Nanobody design against a periplasmic heavy metal sensor

The target is a periplasmic heavy metal sensor from Pseudomonadota, possibly a single domain of it: MKRLITLATLLVSSLASAQHLHQHPAGQEQNARLPGAPYAGMQQREVKAFSAQQMEDLRSGKGMSLALPAELNGYPGPSHVLALADQLRLSETQVAKTWQLFSAMQRETIELGERLILAEAALDRLFREKGASWESVQAATTDAARIHGALRAAHLRYHLSMADVLEPAQIKEYERLRGYR

The starting binder is a nanobody, numbered sequentially along its chain: QVQLQESGGGLVQAGGSLRLSCAASGRFFKYYAVGWFRQAPGKEREFVAAIGPIDGSTYDADSVKGRFAISRDNAKNTVYLQMNSLKPEDTAVYYCAAIINFFLGIRAEYYEYWGQGTQVTVSS

Predicted structure:
Amino acid sequence: MKRLITLATLLVSSLASAQHLHQHPAGQEQNARLPGAPYAGMQQREVKAFSAQQMEDLRSGKGMSLALPAELNGYPGPSHVLALADQLRLSETQVAKTWQLFSAMQRETIELGERLILAEAALDRLFREKGASWESVQAATTDAARIHGALRAAHLRYHLSMADVLEPAQIKEYERLRGYR
Amino acid sequence: QVQLQESGGGLVQAGGSLRLSCAASGRFFKYYAVGWFRQAPGKEREFVAAIGPIDGSTYDADSVKGRFAISRDNAKNTVYLQMNSLKPEDTAVYYCAAIINFFLGIRAEYYEYWGQGTQVTVSS
């Protein structure tokens, strides 16, 4: 199994977001935190509704707290399970299954993340180009909400599948190691 | 959680070679993407090379392309950085970093786990 890993995998998908080329985004973030001007600087964003970090998370399939109902209620996430595989005493079969779930989750959530970025860009464009109407805003926000729901469901789906791979004792140990119990 | 330890740094003359090693704890390091970064005094940490999980693809920064080669030996839980044709500007502390991810990134903030670093000094 080979993955294509290029500078373009992350940089090309975020080329409009020059902040990701620097190790120090603090200057822009600090300016955005000035008193009385909480949105200052945000007008320069590639998609004004998303920070540079949110854009990167969407493009890399990060959880973004979307699966907390599962994670905090006894349904561990595949990436965290894999990180704790030795401490949880996972079998090689369980690790292989966990990797398969994680890989599938990443592909699905990256695809949905890209679709969400496009939907929010379309909404931003309606206002930027002064073409917004009530009808077009309703349509664009409905589309974005539908995609956001699908993204959240995708993250939650893999937490469900992960629980089927683990034994109850491993789930309890996971919760202890993560500090939930 | 994975713990990383670099080794193989040292002093070498320009034109020489070194091989850095990044050894990892645990049985499942093969599922981690691994990157090498370096930081020279007074400069920001910069990306050097990365390798995907298992036998994944590699990517080298333009500044080291053709001179450095990243590889992994999953049986030994180790990732290597072979550095050839070394130049004084390669002098830096070299860090390995890891994350569970199908894709690689070139930003240091992308990686979750870090080693302590190993010094490489290239004299002219």
């Amino acid at each position: 199994m080979k993955r294509l890993i290029t500078l373009a995998t992350l940089l090309v998908s975020s080329l409009a977001s020059a902040q990701h080329l620097h190790q120090h985004p603090a200057g822009q973030e600090q300016n955005a935190r000035l008193p009385g001007a909480p949105y200052a600087g945000m007008q320069q964003r590639e998609v004004k509704a998303f920070s540079a970090q949110q854009m990167e998370d969407l493009r890399s399939g990060k959880g973004m707290s979307l699966a907390l109902p599962a994670e905090l209620n006894g349904y561990p996430g595949p990436s965290h399970v894999l990180a704790l595989a030795d401490q949880l005493r996972l079998s090689e079969t369980q690790v292989a299954k966990t990797w398969q779930l994680f890989s599938a989750m990443q592909r699905e959530t990256i695809e949905l993340g890209e679709r969400l970025i496009l939907a929010e860009a379309a909404l931003d464009r309606l206002f930027r180009e002064k073409g917004a109407s009530w009808e077009s805003v309703q349509a664009a926000t409905t589309d974005a909400a539908r995609i956001h729901g699908a993204l959240r469901a995708a993250h939650l789906r893999y937490h469900l599948s992960m629980a089927d791979v683990l034994e109850p004792a491993q789930i309890k140990e996971y919760e202890r190691l993560r500090g939930y119990r | 959680q994975v713990q990383l330890q670099e080794s193989g740094g040292g002093l070498v003359q320009a034109g020489g070679s070194l091989r850095l090693s990044c050894a990892a704890s645990g049985r499942f390091f093969k599922y981690y993407a691994v990157g090498w970064f370096r930081q020279a005094p007074g400069k920001e940490r910069e990306f050097v090379a990365a390798i995907g999980p298992i036998d994944g693809s590699t990517y080298d920064a333009d500044s080291v392309k053709g001179r450095f080669a990243i590889s992994r030996d999953n049986a030994k839980n180790t990732v290597y950085l072979q550095m050839n044709s070394l130049k004084p500007e390669d002098t830096a502390v070299y860090y390995c970093a890891a994350i569970i991810n199908f894709f690689l990134g070139i930003r240091a903030e992308y990686y979750e786990y870090w080693g302590q670093g190993t010094q490489v000094t290239v004299s002219s």

All structures and outcomes here reflect how a computer model sees the interface, and none is a laboratory measurement.

1. What does Y110→R in the binder's CDR3 do? Prediction: The mutant binds better than the starting design. Y110 has no lasting contact with the target, whereas arginine lies against target E56 and forms a salt bridge with it, and the binder shifts position. A long, positive side chain probably suits this acidic spot. The mutant becomes the current lead.

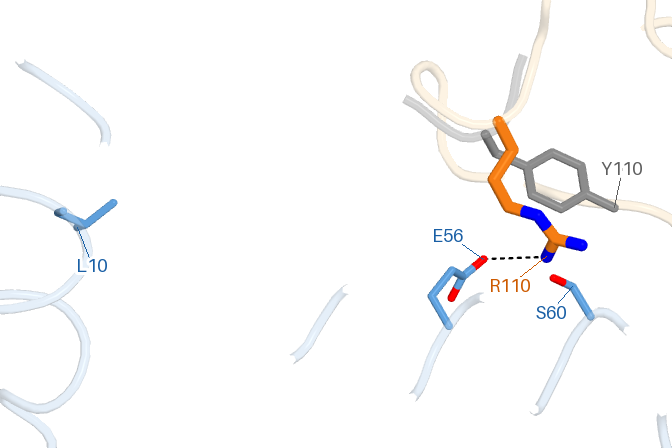
Y110→R with target L10, E56 and S60, showing the old side chain in gray, the new one in orange and the target's residues in blue. Throughout, dashed lines are the polar contacts of just the one model drawn; the text counts only contacts that most of the models share.

2. How does F28→Y in CDR1 compare with the current lead? Prediction: Affinity decreases. Both rings rest on target A85, D86 and V95, but the pose changes. Binder F103 gains contact with target R107, while binder R27 loses its salt bridge to target E92. That lost charge pair may be the cost of accommodating the hydroxyl in this setting. The lead keeps F28.

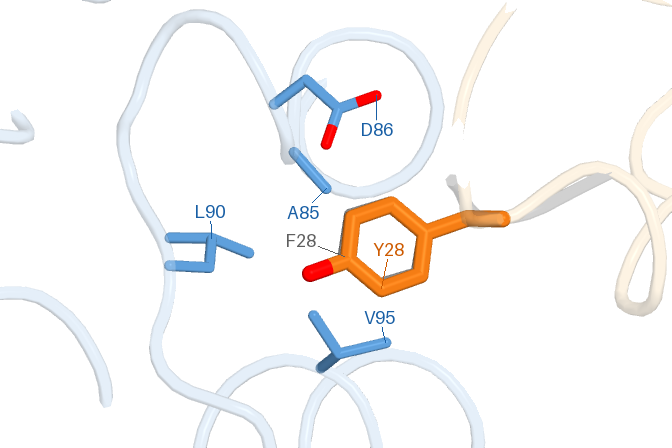
F28→Y with target A85, D86, L90 and V95, the old binder superimposed on the new pose.

3. What follows from E109→S in CDR3? Prediction: Binding is about the same. Neither glutamate nor serine holds a steady contact with the target, which fits the lack of an effect. The substitution is not kept.

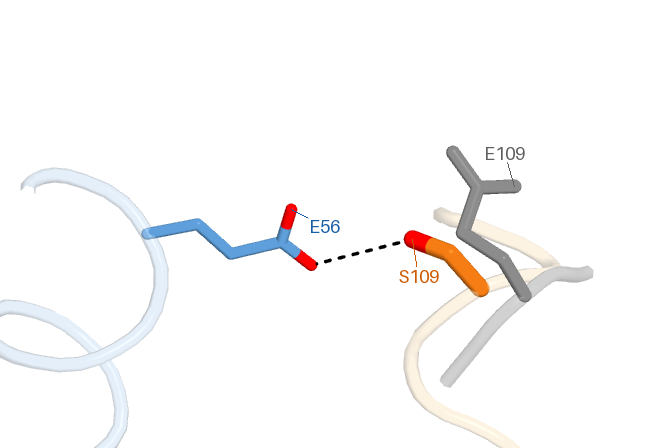
E109→S with target E56.

4. What happens with G26→D in CDR1 together with R107→S in CDR3? Prediction: The mutant binds worse. Binder G26 only grazes target D86, and aspartate puts a second negative charge close to it. Binder R107 has a marginal contact with target E56 that serine lacks. Both substitutions make the binder more negative near acidic target residues, a plausible penalty, but their effects cannot be separated. Neither is kept.

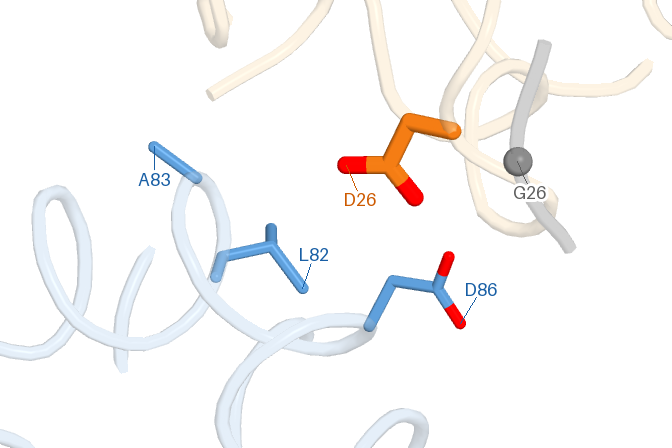
G26→D with target L82, A83 and D86.

5. How does the binder fare with R27→E in CDR1? Prediction: Affinity falls sharply. In the current lead, R27 makes a backbone hydrogen bond to target D86 and a salt bridge to target E92. The mutant cannot be placed reliably on the target, so its contacts are unknown. Repulsion between the glutamate and these acidic residues is a likely cause. R27 stays.

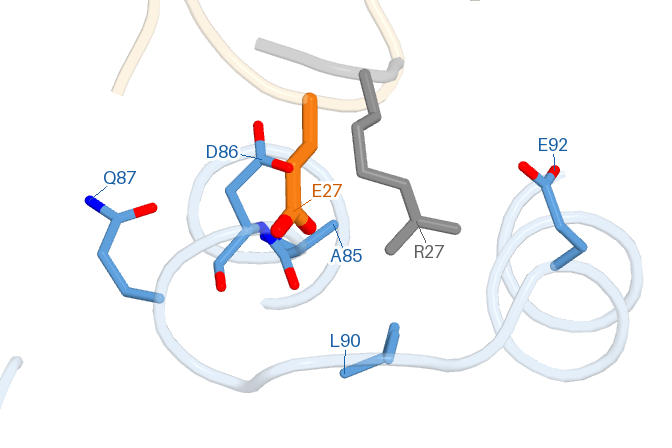
R27→E with target A85, D86, Q87, L90 and E92, the mutant superimposed on the earlier design's pose.

6. What is the effect of N101→S in CDR3? Prediction: Affinity increases. Serine hydrogen-bonds to target Q106, as asparagine does, and binder F103 now rests against target R107. The shorter side chain may let the loop sit more comfortably while keeping its polar link. The current lead now carries Y110→R and N101→S.

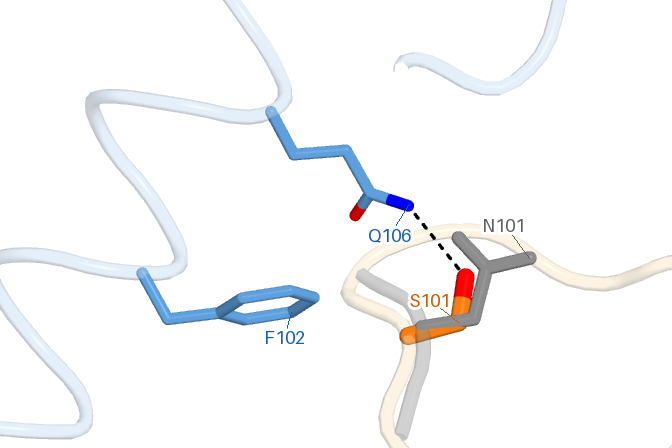
N101→S with target F102 and Q106, the old binder superimposed on the new pose.

7. What does G26→N do in CDR1? Prediction: There is no clear change in binding. Where glycine just brushes target D86, asparagine forms a hydrogen bond to the backbone of target A83. Elsewhere, binder F102 gains packing against target Q106, and binder F103 loses it against target R107. These changes may offset one another, so a new hydrogen bond need not mean a better design. G26 stays.

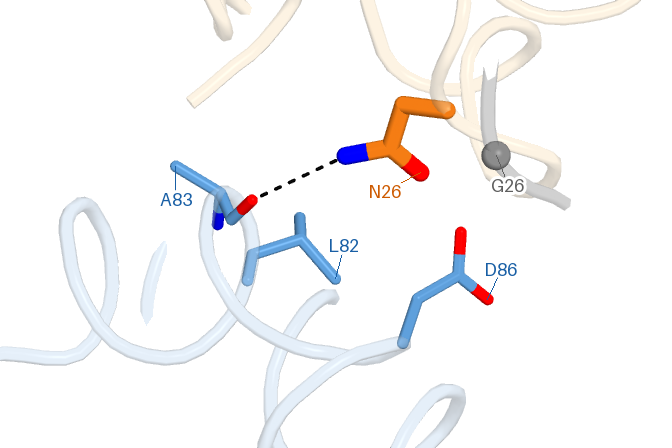
G26→N with target L82, A83 and D86.

8. What happens when F28→Y in CDR1 and E109→S in CDR3 are made together? Prediction: The pair brings a gain in binding. The pose shifts, binder Y28 covers target A85, D86 and V95 as phenylalanine does, and binder S109 forms a hydrogen bond to target E56 that glutamate does not. Made singly, before N101→S, these substitutions give a predicted loss and no change, respectively. The benefit therefore seems to depend on their combination or on the changed CDR3, and neither can take the credit alone. Both join the current lead.

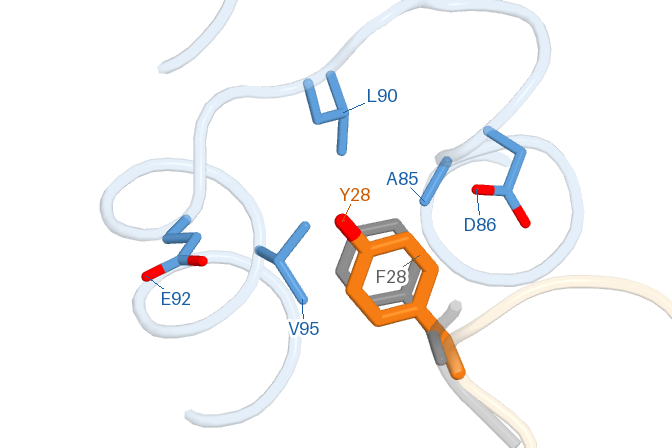
F28→Y with target A85, D86, L90, E92 and V95.

9. How does E112→D in CDR3 compare? Prediction: Affinity is essentially unchanged. Glutamate has no persistent partner on the target, while aspartate forms a salt bridge with K62 in a target loop. Binder F103, however, loses contact with target R107. The bridge may be worth little, as exposed charge pairs often are, or the lost packing may cancel it. The lead keeps E112.

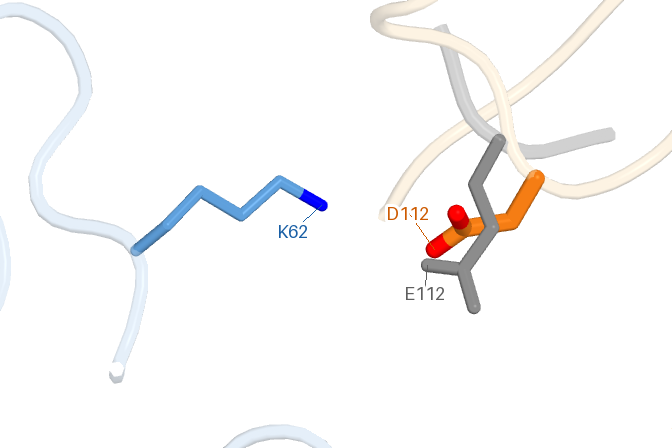
E112→D with target K62.

10. What comes of Y32→N in CDR1 combined with S101→D in CDR3? Prediction: The mutant binds far worse. The pose changes and binder residue 32 loses its light touch on target A83, though D101 still hydrogen-bonds to target Q106. These contacts do not account for so large an effect. Removing a ring that could support the loops, or placing a charge near the target's hydrophobic surface, might be responsible. Both substitutions are dropped.

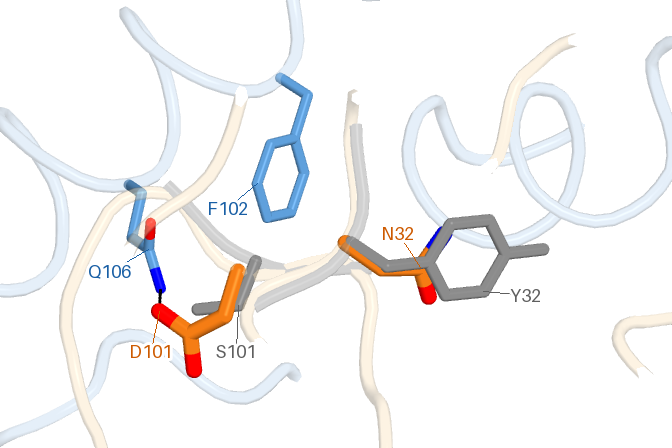
S101→D and Y32→N with target F102 and Q106, the old binder superimposed on the new pose.

11. What does F102→A do in the binder's CDR3? Prediction: Binding improves. The phenylalanine lies against target W99 and S103, and its backbone hydrogen-bonds to target Q106. Alanine gives up S103 but retains the W99 contact and the backbone bond, in a shifted pose. The ring appears dispensable, and removing its bulk may let the loop fit this helix better. The mutant becomes the current lead.

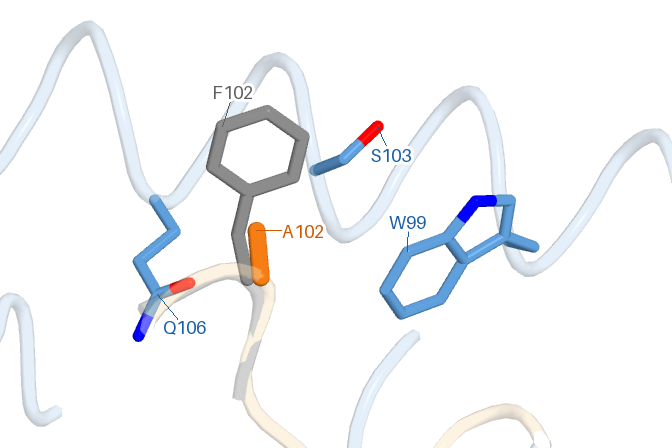
Binder F102→A with target W99, S103 and Q106, the old binder superimposed on the new pose.

12. What is the effect of Y32→F in CDR1? Prediction: Affinity decreases. Tyrosine's faint contact with target A83 disappears, as does the hydrogen bond from binder S109 to target E56. Only a hydroxyl has been removed, so that group may help position the binder's loops indirectly. Both asparagine and phenylalanine lack it, although asparagine is only tested in a pair. Y32 stays.

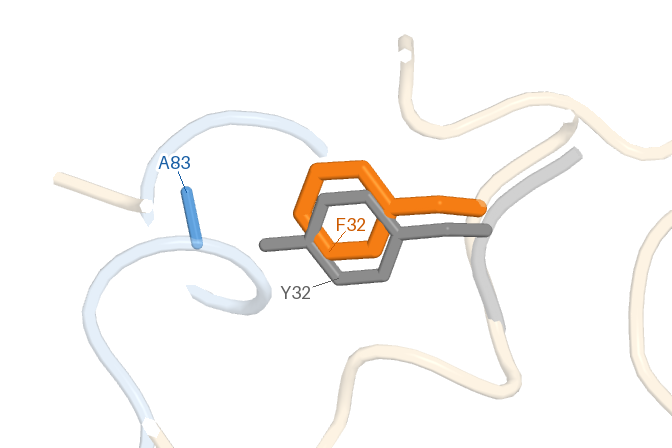
Y32→F with target A83.

13. How does the binder fare with Y111→R and Y113→F, both in CDR3? Prediction: There is a large loss of affinity. Residue 111 has no stable contact with the target as either tyrosine or arginine, and residue 113 loses only a glancing contact with target A83. The binder shifts position, but the contacts leave the loss unexplained. One or both tyrosines may help hold CDR3 in shape. Neither substitution is kept.

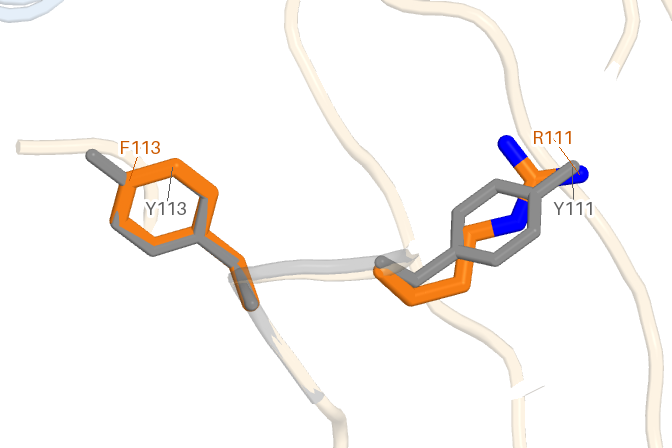
Y113→F and Y111→R, the old binder superimposed on the new pose, with no target residue near enough to be drawn.

14. What follows from S101→A in CDR3? Prediction: The mutant binds worse. Alanine cannot make serine's hydrogen bond to target Q106 and only skims target W99, F102 and Q106. Neighboring binder A102 also loses its packing on W99. Taken with N101→S, this suggests that the position needs both small size and a hydrogen-bonding group. The lead keeps S101.

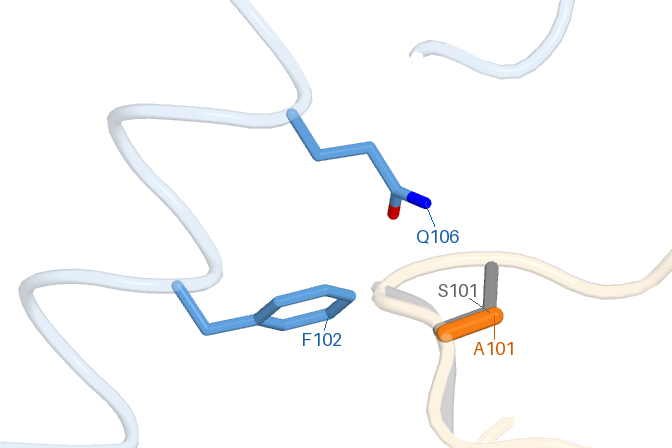
S101→A with target F102 and Q106.

15. What happens with G26→L and R27→P together in CDR1? Prediction: Affinity drops steeply. In the current lead, R27 holds target D86 through a backbone hydrogen bond and a salt bridge. Proline, with no charge and no backbone NH, merely rests against D86, and leucine lacks even glycine's slight contact with it. As the pose shifts, binder Y28 loses target D86 and binder S109 loses its bond to target E56. Losing arginine is a plausible cause, in line with R27→E, but leucine may contribute too. Both are dropped.

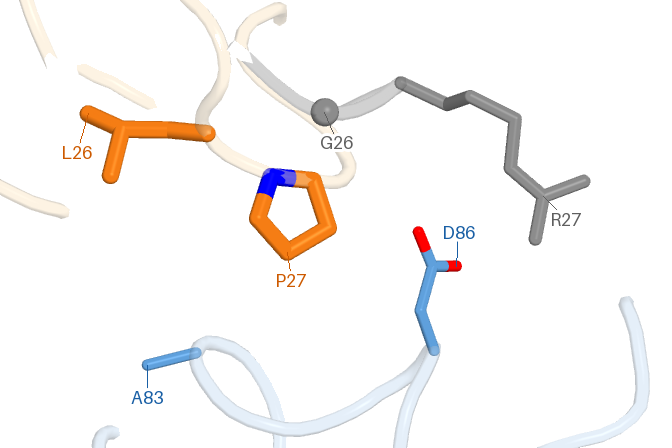
R27→P and G26→L with target A83 and D86, the old binder superimposed on the new pose.

The best design overall is mutant 11, which carries F28→Y, N101→S, F102→A, E109→S and Y110→R. It is predicted to bind far better than the starting design, and its interface is modelled with confidence.

Its sequence is: QVQLQESGGGLVQAGGSLRLSCAASGRYFKYYAVGWFRQAPGKEREFVAAIGPIDGSTYDADSVKGRFAISRDNAKNTVYLQMNSLKPEDTAVYYCAAIISAFLGIRASRYEYWGQGTQVTVSS

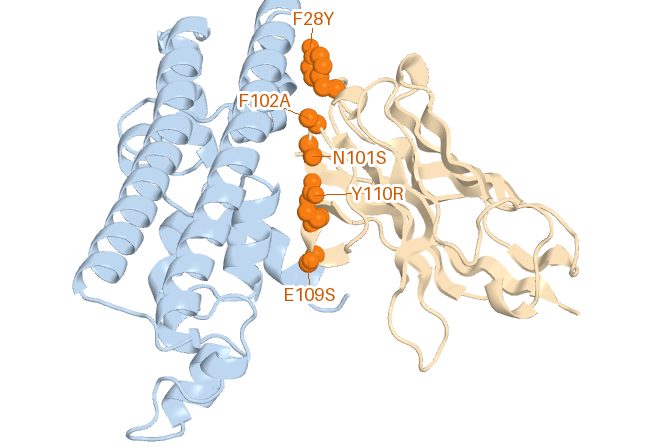
The whole final complex, with the target in pale blue, the binder in pale orange and the side chains that differ from the start as orange spheres.

The predictions favor a binder that covers a hydrophobic, helical patch of the target and pairs with the acidic residues around it. In the final model, binder Y31, P53, I54 and A102 gather on target W99, with Y31 also reaching L82 and V95. Binder I100 lies on target L82, A83 and F102, and binder F103 on target Q106 and I110. Apart from position 102, these binder residues are never varied, so their importance rests on the modelled contacts alone. Next to target Q106, the predictions favor small side chains: serine at binder 101 for its hydrogen bond, and alanine at 102, whose backbone supplies another.

Near target D86 and E92, the predictions favor arginine at binder 27, beside an aromatic ring at 28 that covers target A85, D86 and V95. Tyrosine there hydrogen-bonds to E92 in the final model, but is favored only in the company of S101 and S109. Near target E56, the favored residues are a hydrogen-bonding serine at binder 109 and arginine at 110. That arginine first forms a salt bridge, but in the final pose it bonds to E56 through the backbone and rests on target S60.

The predictions argue against acidic side chains near target D86, against replacing binder R27, and against removing the hydroxyl of binder S101 or Y32. They also advise caution with binder Y111 and Y113, whose joint replacement is costly even though they make little contact with the target.